# Mutating a helical minibinder against a rhodanese-like domain

The surface covered by the binder was a patchwork of loops with short stretches of helix and strand, where leucines and prolines lay among charged side chains. It belonged to a rhodanese-like domain-containing protein from Nitratidesulfovibrio, and the binder was a 77-residue miniprotein with three helices.

Target sequence: MVRSITPRELDDALCGEERMLLLDVRSRSERDLHPEAIPGSQWRDPANADTWLSSIPEGTSAVVYCAGGGEASRGIQSRLTARGVAARYLEGGLAAWQRQHGGEHGEQGGPAVRAGEGCTHAPLRGEPGGHIPAGG

Starting binder: SREERYLMRMVRGVVFTISIEKGMSEEEADEFLEYAWRNYRERLRRKYAEHGPAAWDPIKAILEEIYREFLEARRRQ

A model of the two together, with the target as the first chain:
């Protein structure tokens, strides 16, 4: 098992109903600055990692992310793996996930149709008549 | 709708987390998810609409409350 997961792979796992924890390990200040999170994730304060890491049973599947996929999430992933958790970190972190879901239109991808009902679905390009505010 | 899909993703995640905390089997967790979704979807949707992606803690609180009711319903069978 690789120690990382891409945003597309994460979407596939969530659509496939994989049982996993999705852990946001951004610092409190990073969360205050960018309060949006990946839907379905829970915040776990990295300053308190010694406290909450032990509550995760061996064999549990987990994905950990921070803002950019750097040292914070990689460190937590390594510590979880040392405890027997099937842990992966999100490549490129929240920023990469948001580009996949928010800033990039997946016209060639339309992949959500294979995911079945109940899956997270990228927004379709659909409504040409939407309200367009002047200036931005 | 997109909101409903994101709500279901969050609800599944919270149920899985509660299942670990309570020691539920996979079968019990699936039953709990179905119970919560069938009986409390609108309450969960409203809470998600109020908080958006930050709705984890509020939704978990609702689901923990529902879990006690779910246990009582199972005992009457």
């Amino acid at each position: 098992m690789v120690r990382s997961i891409t945003p597309r792979e994460l979407d596939d796992a969530l659509c496939g109903e994989e049982r996993m924890l999705l852990l946001d390990v951004r610092s409190r200040s990073e969360r205050d600055l960018h309060p949006e999170a990946i839907p379905g994730s829970q915040w776990r304060d990295p300053a308190n990692a010694d406290t909450w890491l032990s509550s995760i049973p061996e064999g549990t599947s987990a994905v950990v992310y921070c803002a950019g996929g750097g040292e914070a999430s990689r460190g937590i992933q390594s510590r979880l793996t040392a405890r027997g958790v099937a842990a992966r970190y999100l490549e490129g972190g929240l920023a990469a996930w948001q580009r996949q879901h928010g800033g990039e239109h997946g016209e060639q991808g339309g992949p959500a149709v294979r995911a079945g009902e109940g899956c997270t679905h990228a927004p379709l390009r659909g409504e040409p008549g939407g309200h367009i505010p002047a200036g931005g | 709708s997109r909101e409903e899909r994101y709500l279901m993703r969050m609800v599944r995640g919270v149920v899985f987390t509660i299942s670990i905390e309570k020691g539920m089997s996979e079968e019990e967790a699936d039953e709990f998810l179905e119970y919560a979704w069938r009986n409390y979807r609108e309450r969960l949707r409203r809470k998600y609409a109020e908080h958006g992606p930050a709705a984890w803690d509020p939704i978990k609180a609702i689901l923990e409350e529902i879990y006690r009711e779910f246990l009582e319903a199972r005992r009457r069978q």

The binder's first helix ran across target Leu14, Leu21 and Pro39, its second helix faced target Arg19, and its third rested a tryptophan on the target's Gly40 to Gln42 loop. Each candidate added mutations to the working design, the best binder so far, and was compared with it. All structures and outcomes here are computational predictions from a structural model, plausible but not measured or verified by experiment.

## Arg2Tyr, Tyr6Val and Glu26Pro

The first candidate replaced binder Arg2, which had no stable contact, Tyr6, which lay against target Pro39, and Glu26, which held target Arg19 through a salt bridge and a backbone hydrogen bond. It ranked lower and was dropped. Tyr2 reached target Val113 and Glu117, but Val6 and Pro26 only grazed their partners. Proline has neither a charge nor a backbone NH, so the lost grip on Arg19 was a plausible cost.

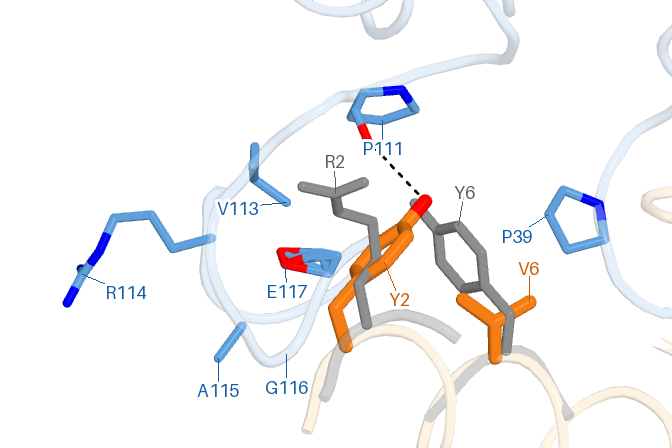
Arg2Tyr and Tyr6Val near target Pro39, Val113 and Glu117, with the old binder laid onto the new pose; old side chains are gray, new ones orange and target residues blue. Dashes in these pictures mark polar contacts in a single prediction; some don't hold up in repeat predictions, and the text doesn't count them.

## Arg9Leu and Glu26Asp

Binder Arg9 paired with target Asp11 and leaned on Leu14, while Glu26 engaged Arg19. Mutating both was predicted to stabilize the complex, and this became the working design. Leu9 gave up the salt bridge but packed against target Leu14 and Pro39, a nonpolar pair that probably suited it better than a charged residue. Asp26 preserved the interactions with Arg19 on a shorter side chain.

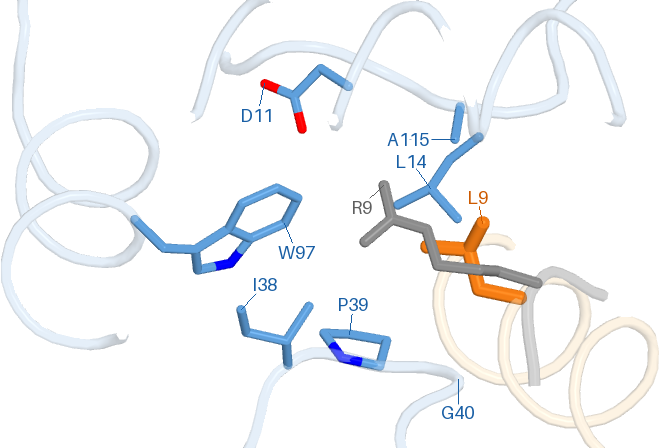
Arg9Leu among target Asp11, Leu14 and Pro39.

## Tyr6Asp and Ile20Leu

Next came binder Tyr6, on target Pro39, and Ile20, on target Leu21 and Pro57. The candidate ranked higher, so both mutations were carried forward. Asp6 and Leu20 kept the same partners in a shifted pose, leaving no clear explanation in the contacts. Leucine does favor helices more than isoleucine, which may have helped.

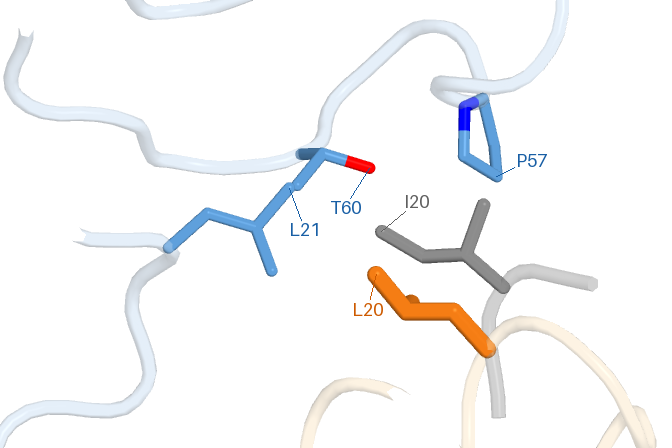
Ile20Leu beside target Leu21, Pro57 and Thr60.

## Arg2Lys, Leu9Tyr and Trp56Phe

In the working design, Arg2 brushed target Glu117, Leu9 sat on Leu14 and Pro39, and Trp56 covered Gly40, Ser41 and Gln42. Changing all three left the ranking about the same, and none was kept. Lys2 made no lasting contact, and Tyr9 added target Cys15. Phe56 lost target Gly40, which binder Met10 picked up, so gains and losses may have canceled.

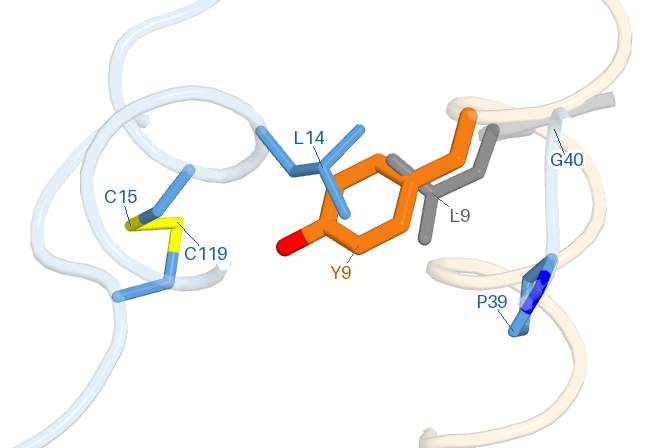
Leu9Tyr with target Leu14, Cys15 and Pro39.

## Asp6Pro, Glu34Asp and Arg38Asn

Binder Asp6 packed on target Pro39, whereas Glu34 and Arg38 merely skimmed target Leu124, Arg125 and Glu127. Their replacement was computed to be roughly neutral and was not adopted. Pro6 still met Pro39, suggesting that this contact did not need an acid. Asp34 and Asn38 fell out of contact at little apparent cost.

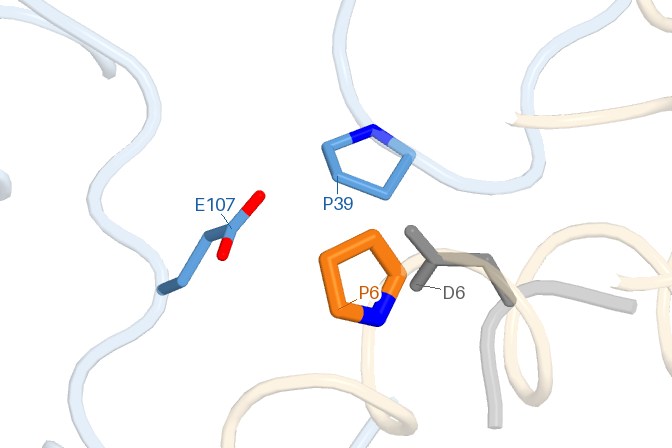
Asp6Pro near target Pro39 and Glu107.

## Arg12Gln and Phe16Tyr

Binder Arg12 formed a salt bridge with target Glu17, and Phe16 nestled among target Arg19, Met20, Leu21 and Thr60. The paired mutations were predicted to destabilize the complex and were set aside. Gln12 traded the salt bridge for a hydrogen bond to the backbone of target Leu14, and Tyr16 lost Thr60. Either the missing charge or an awkwardly placed hydroxyl could have been responsible.

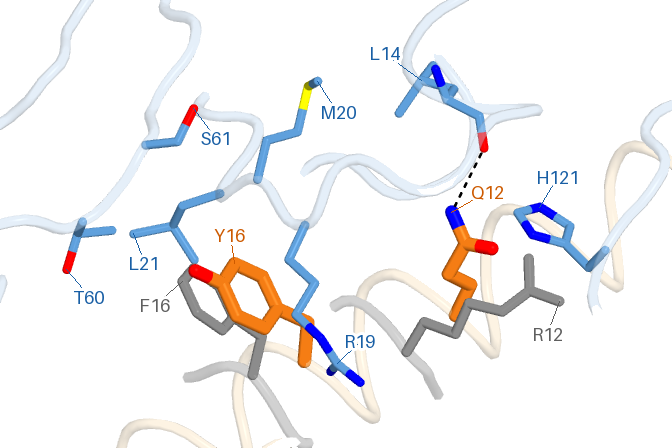
Phe16Tyr and Arg12Gln with target Leu14, Arg19, Met20, Leu21 and Thr60.

## Arg2Ser and Leu33Val

This candidate shortened binder Arg2, which just reached target Glu117, and Leu33, which rested on target Leu124. It ranked about level with the working design, which stayed in place. Neither new residue held a contact, and binder Trp37 also left Leu124, implying that this part of the target contributed little.

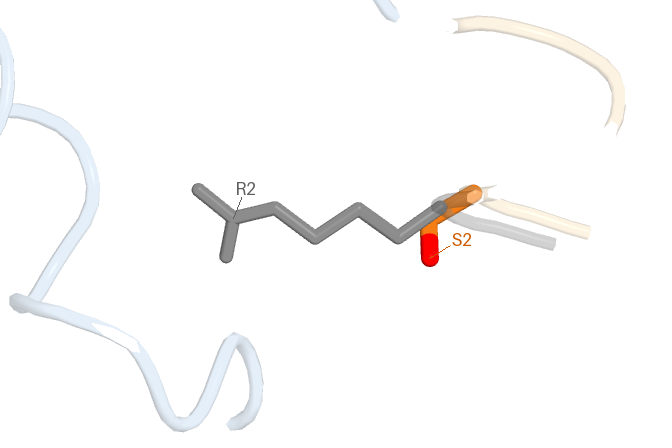
Arg2Ser, with the old binder laid onto the new pose and no target residue close enough to draw.

## Arg2Lys and Gly13Ser

Binder Arg2 and Gly13 made only glancing contacts, with target Glu117 and Gly40 respectively. Mutating them brought no appreciable predicted change, and they were left as before. Lys2 had no steady partner, while Ser13 packed on Gly40 and hydrogen-bonded to its backbone. That gain may have been offset as binder Leu33 lost target Leu124 and Trp56 lost Ser41.

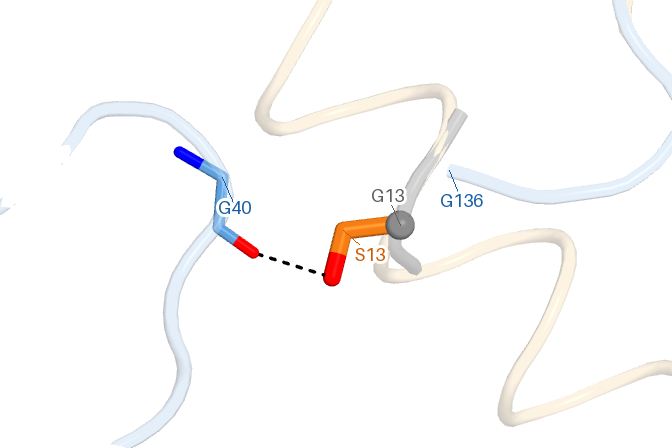
Gly13Ser with target Gly40 and Gly136.

## Arg5Asn and Leu9Tyr

Binder Arg5 now hydrogen-bonded to the backbone of target Gly116, and Leu9 remained on Leu14 and Pro39. The combination was computed to be unfavorable and was discarded. Asn5 scarcely reached target Cys119, Tyr9 added Cys119 to its packing, and binder Leu33 and Trp37 came off target Leu124. Since Tyr9 had appeared in a neutral candidate, losing arginine's reach was the likelier cause, though it was not tested alone.

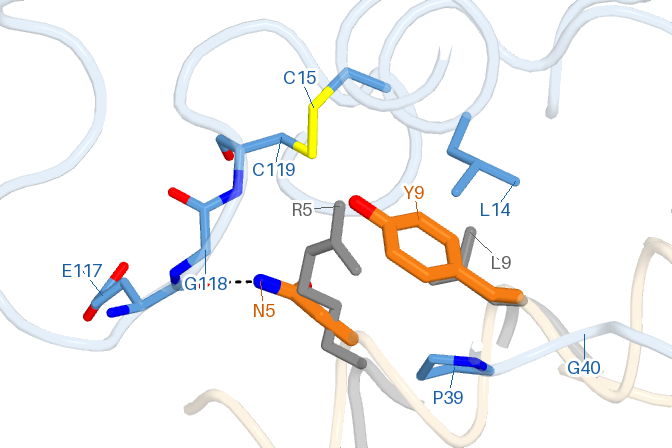
Leu9Tyr and Arg5Asn near target Leu14, Pro39 and Cys119.

## Glu4Leu and Leu20Tyr

Binder Glu4 had no regular partner, while Leu20 fitted against target Leu21 and Pro57. With both mutated, the candidate ranked far lower and was rejected. Leu4 stayed clear of the target. Tyr20 left Leu21 for Thr60 while keeping Pro57, and binder Phe16 lost its own contact with Thr60. The larger ring probably crowded a site suited to an aliphatic side chain.

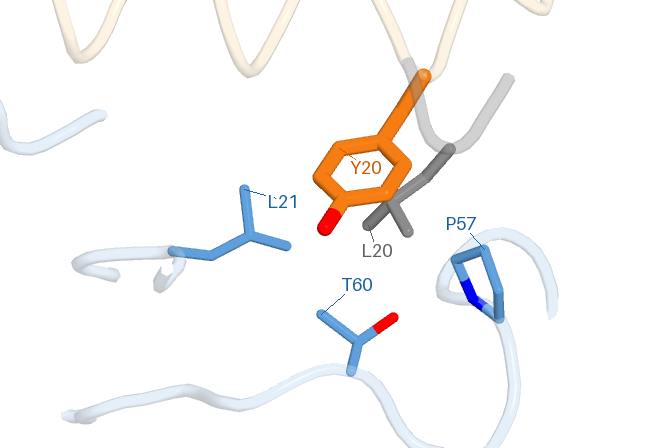
Leu20Tyr among target Leu21, Pro57 and Thr60.

## Arg5Met, Asp6Glu and Phe16Tyr

These mutations replaced binder Arg5 at target Gly116, Asp6 at Pro39, and Phe16 in the patch of Arg19, Met20, Leu21 and Thr60. They were predicted to destabilize the complex strongly and went no further. Met5 packed on target Cys119 without a hydrogen bond, and Glu6 retained Pro39. Tyr16 again lost Thr60, and binder Asp26 lost its salt bridge to Arg19. Both candidates with Tyr16 had fared poorly, hinting that the hydroxyl fitted badly, though each carried other mutations.

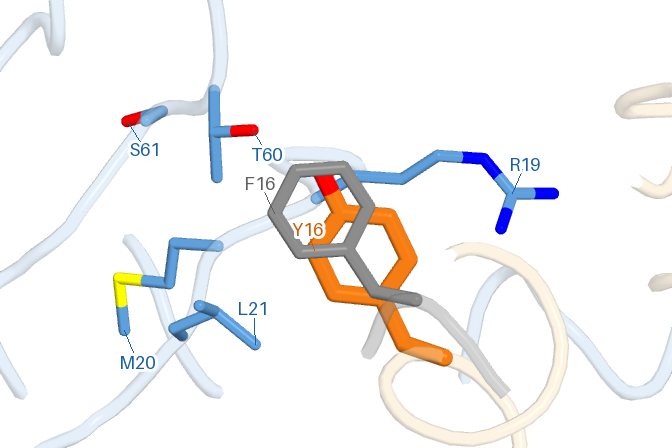
Phe16Tyr with target Arg19, Met20, Leu21, Thr60 and Ser61.

## Trp56Phe and Phe70Trp

Binder Trp56 spanned target Gly40 to Gln42, and Phe70 lay outside the interface. Exchanging the ring types was computed to make little difference, so the working design stood. Trp70 remained out of contact, and Phe56 kept only Gln42. Binder Leu20 lost target Pro57 and Leu33 lost Leu124, but Met10 moved onto Gly40, perhaps compensating in part.

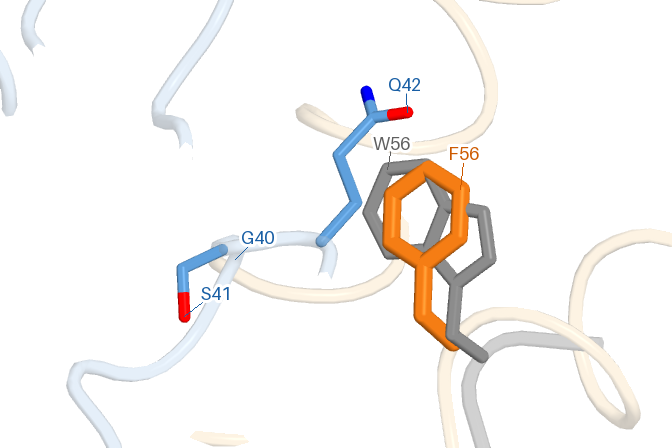
Trp56Phe over target Gly40, Ser41 and Gln42.

## Leu9Phe, Phe32Leu and Ala54Lys

Of these binder residues, only Leu9 had steady contacts, with target Leu14 and Pro39. The set was computed to be favorable and became the working design. Phe9 kept both partners and extended to target Cys15 and Cys119, while Leu32 stayed off the target and Lys54 only brushed Pro35. Fuller coverage of the nonpolar patch seemed the best explanation, although the other mutations may have contributed.

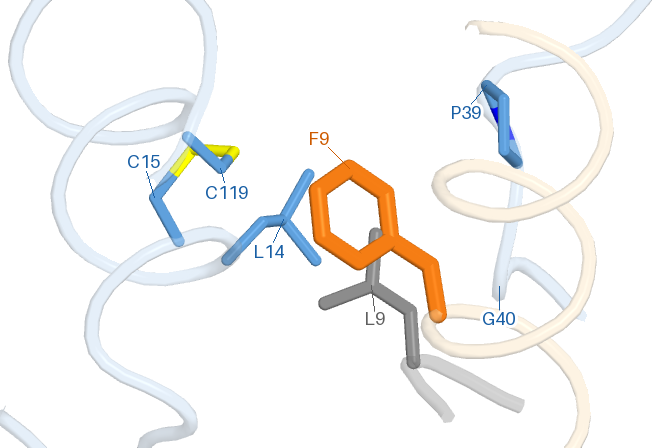
Leu9Phe against target Leu14, Cys15, Pro39 and Cys119.

## His51Tyr and Leu63Met

Neither binder His51, in the second helix, nor Leu63, in the third, engaged the target consistently. The candidate ranked much like the working design and was not retained. Tyr51 and Met63 found no partners either, as befitted positions away from the interface.

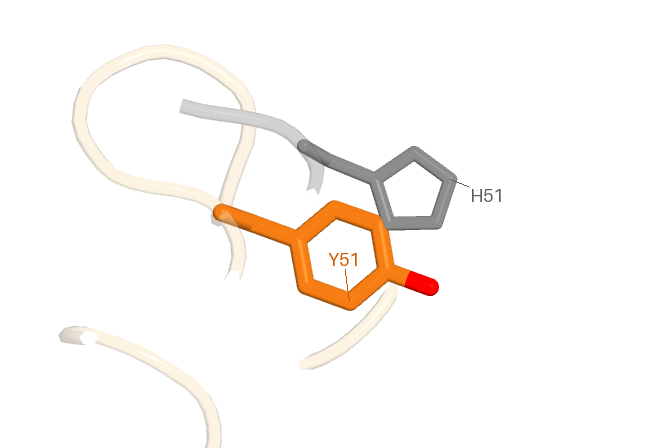
His51Tyr, with no target residue near enough to show.

## Met10Asn, Glu34Ala and Trp56Phe

Binder Met10 grazed target Gly40, Glu34 had no persistent contact, and Trp56 lay along Gly40 to Gln42. This combination was computed to be highly unfavorable and was abandoned. The binder could not be placed reliably, so no new contacts could be read. Met10 had taken up Gly40 in both earlier Phe56 candidates, and asparagine may have been unable to do so, but that remained conjecture.

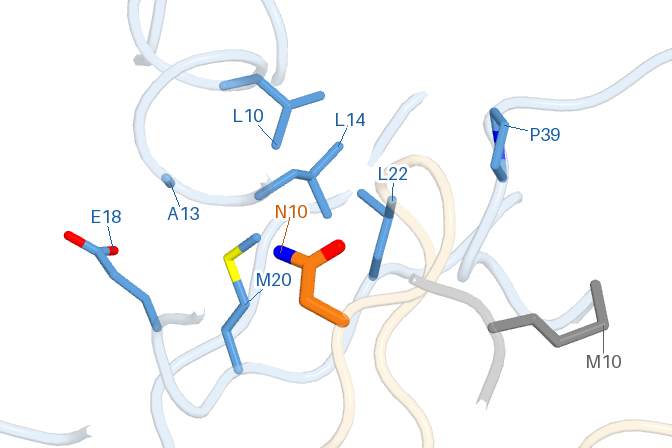
Met10Asn, with the variant laid onto the earlier design's pose, near target Leu14, Met20 and Pro39.

## Phe9Tyr, Met10Glu and Glu34Gln

Binder Phe9 covered target Leu14, Cys15, Pro39 and Cys119, Met10 skimmed Gly40, and Glu34 was unengaged. Predicted stability was essentially unchanged by the mutations, which were not kept. Tyr9 lost both cysteines, Gln34 grazed target Leu124 and Arg125, and binder Arg5 lost a salt bridge it had been making with target Asp11. A new hydrogen bond from Glu10 to the Gly40 backbone may have balanced the losses.

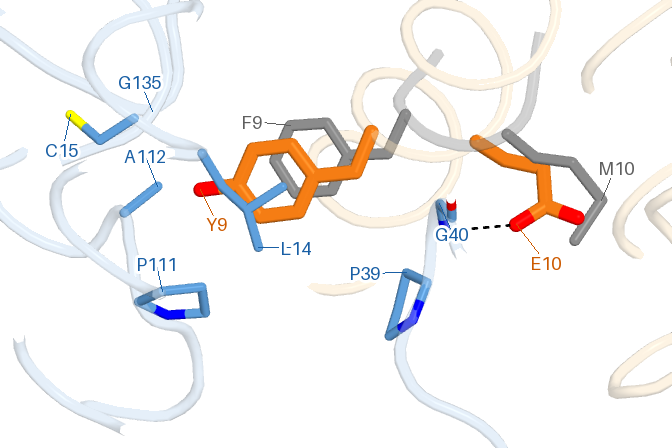
Phe9Tyr and Met10Glu near target Leu14, Cys15, Pro39 and Gly40.

## Met10Leu, Asp30Ile and Pro53Leu

Alongside Met10, at the edge of target Gly40, this candidate changed binder Asp30, salt-bridged to target Arg19, and Pro53, which lay on Pro35 and Glu36. It ranked lower and was passed over. Leu10 made only light contacts and Leu53 kept the proline's partners, but Ile30 left Arg19 for target Glu17. Binder Arg5 and Arg12 also lost their salt bridges, finding hydrogen bonds to target His101 and the Ala13 backbone instead. These probably did not repay the lost charge pairing.

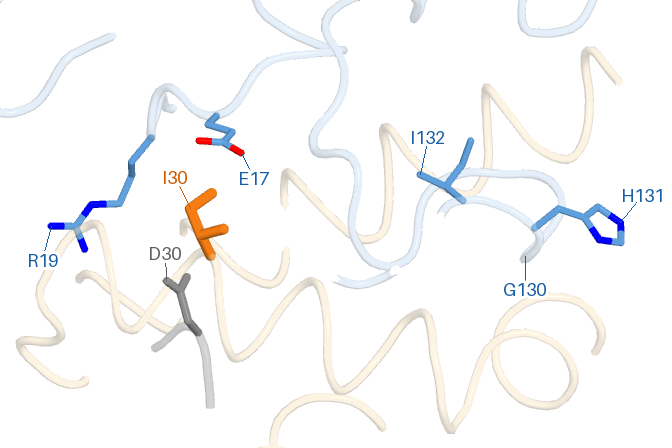
Asp30Ile near target Glu17, Arg19 and Ile132.

## Asp6Glu, Asp30Thr and Leu33Arg

Binder Asp6 touched target Pro39, Asp30 paired with Arg19, and Leu33 now packed on Ile132. Replacing them was predicted to destabilize the complex, and the working design was retained. Glu6 kept Pro39, Thr30 offered Arg19 only a neutral hydrogen bond, and Arg33 left Ile132 to graze target Glu17. Binder Arg5 also lost its bridge to Asp11, and Phe9 lost Cys15. Removing the acid at position 30 had again accompanied a decline, suggesting that Arg19 favored a charged partner there.

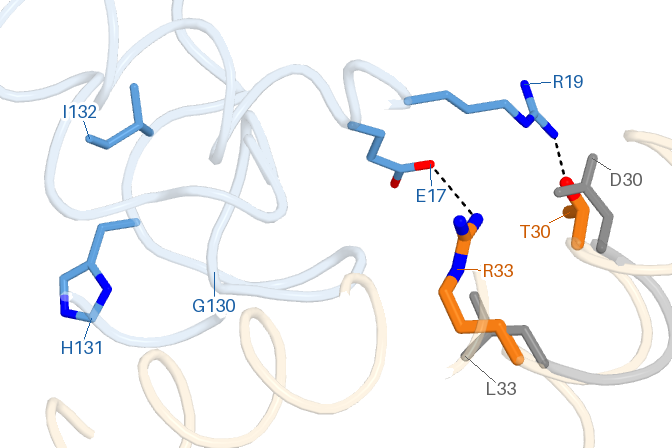
Asp30Thr and Leu33Arg with target Glu17, Arg19 and Ile132.

## The resulting design

The best design was the one established by Leu9Phe, Phe32Leu and Ala54Lys, which also carried Tyr6Asp, Ile20Leu and Glu26Asp. It ranked far higher than the starting binder, and its interface was predicted with confidence.

Final binder: SREERDLMFMVRGVVFTISLEKGMSDEEADELLEYAWRNYRERLRRKYAEHGPKAWDPIKAILEEIYREFLEARRRQ

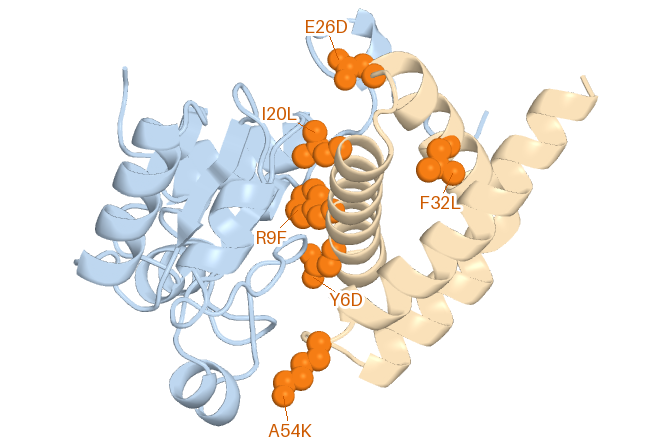
The whole final complex, with the target pale blue, the binder pale orange and the side chains that differ from the start as orange spheres.

## What the predictions favored against this target

The predictions favored a nonpolar stripe along the binder's first helix: Phe9 over target Leu14, Cys15, Pro39 and Cys119, Phe16 against Arg19, Met20, Leu21 and Thr60, and Leu20 on Leu21 and Pro57. Around it they favored complementary charges, with binder Arg5 and Arg12 facing target Asp11 and Glu17, and binder Asp26 and Asp30 sharing target Arg19.

Binder Thr17 hydrogen-bonded to target Gln42, and Trp56 covered the adjoining loop, where phenylalanine was tolerated in candidates that kept Met10. Binder Asp6, Leu33 and Pro53 added packing at the rim, while positions 2, 34 and 38 seemed to matter little.

The changes to avoid were tyrosine at binder position 16 or 20, loss of the charge at 5, 12, 26 or 30, and Asn10 together with Phe56 and Ala34. Because every mutation was tried in company, each of these preferences remained an inference from the modelled complexes.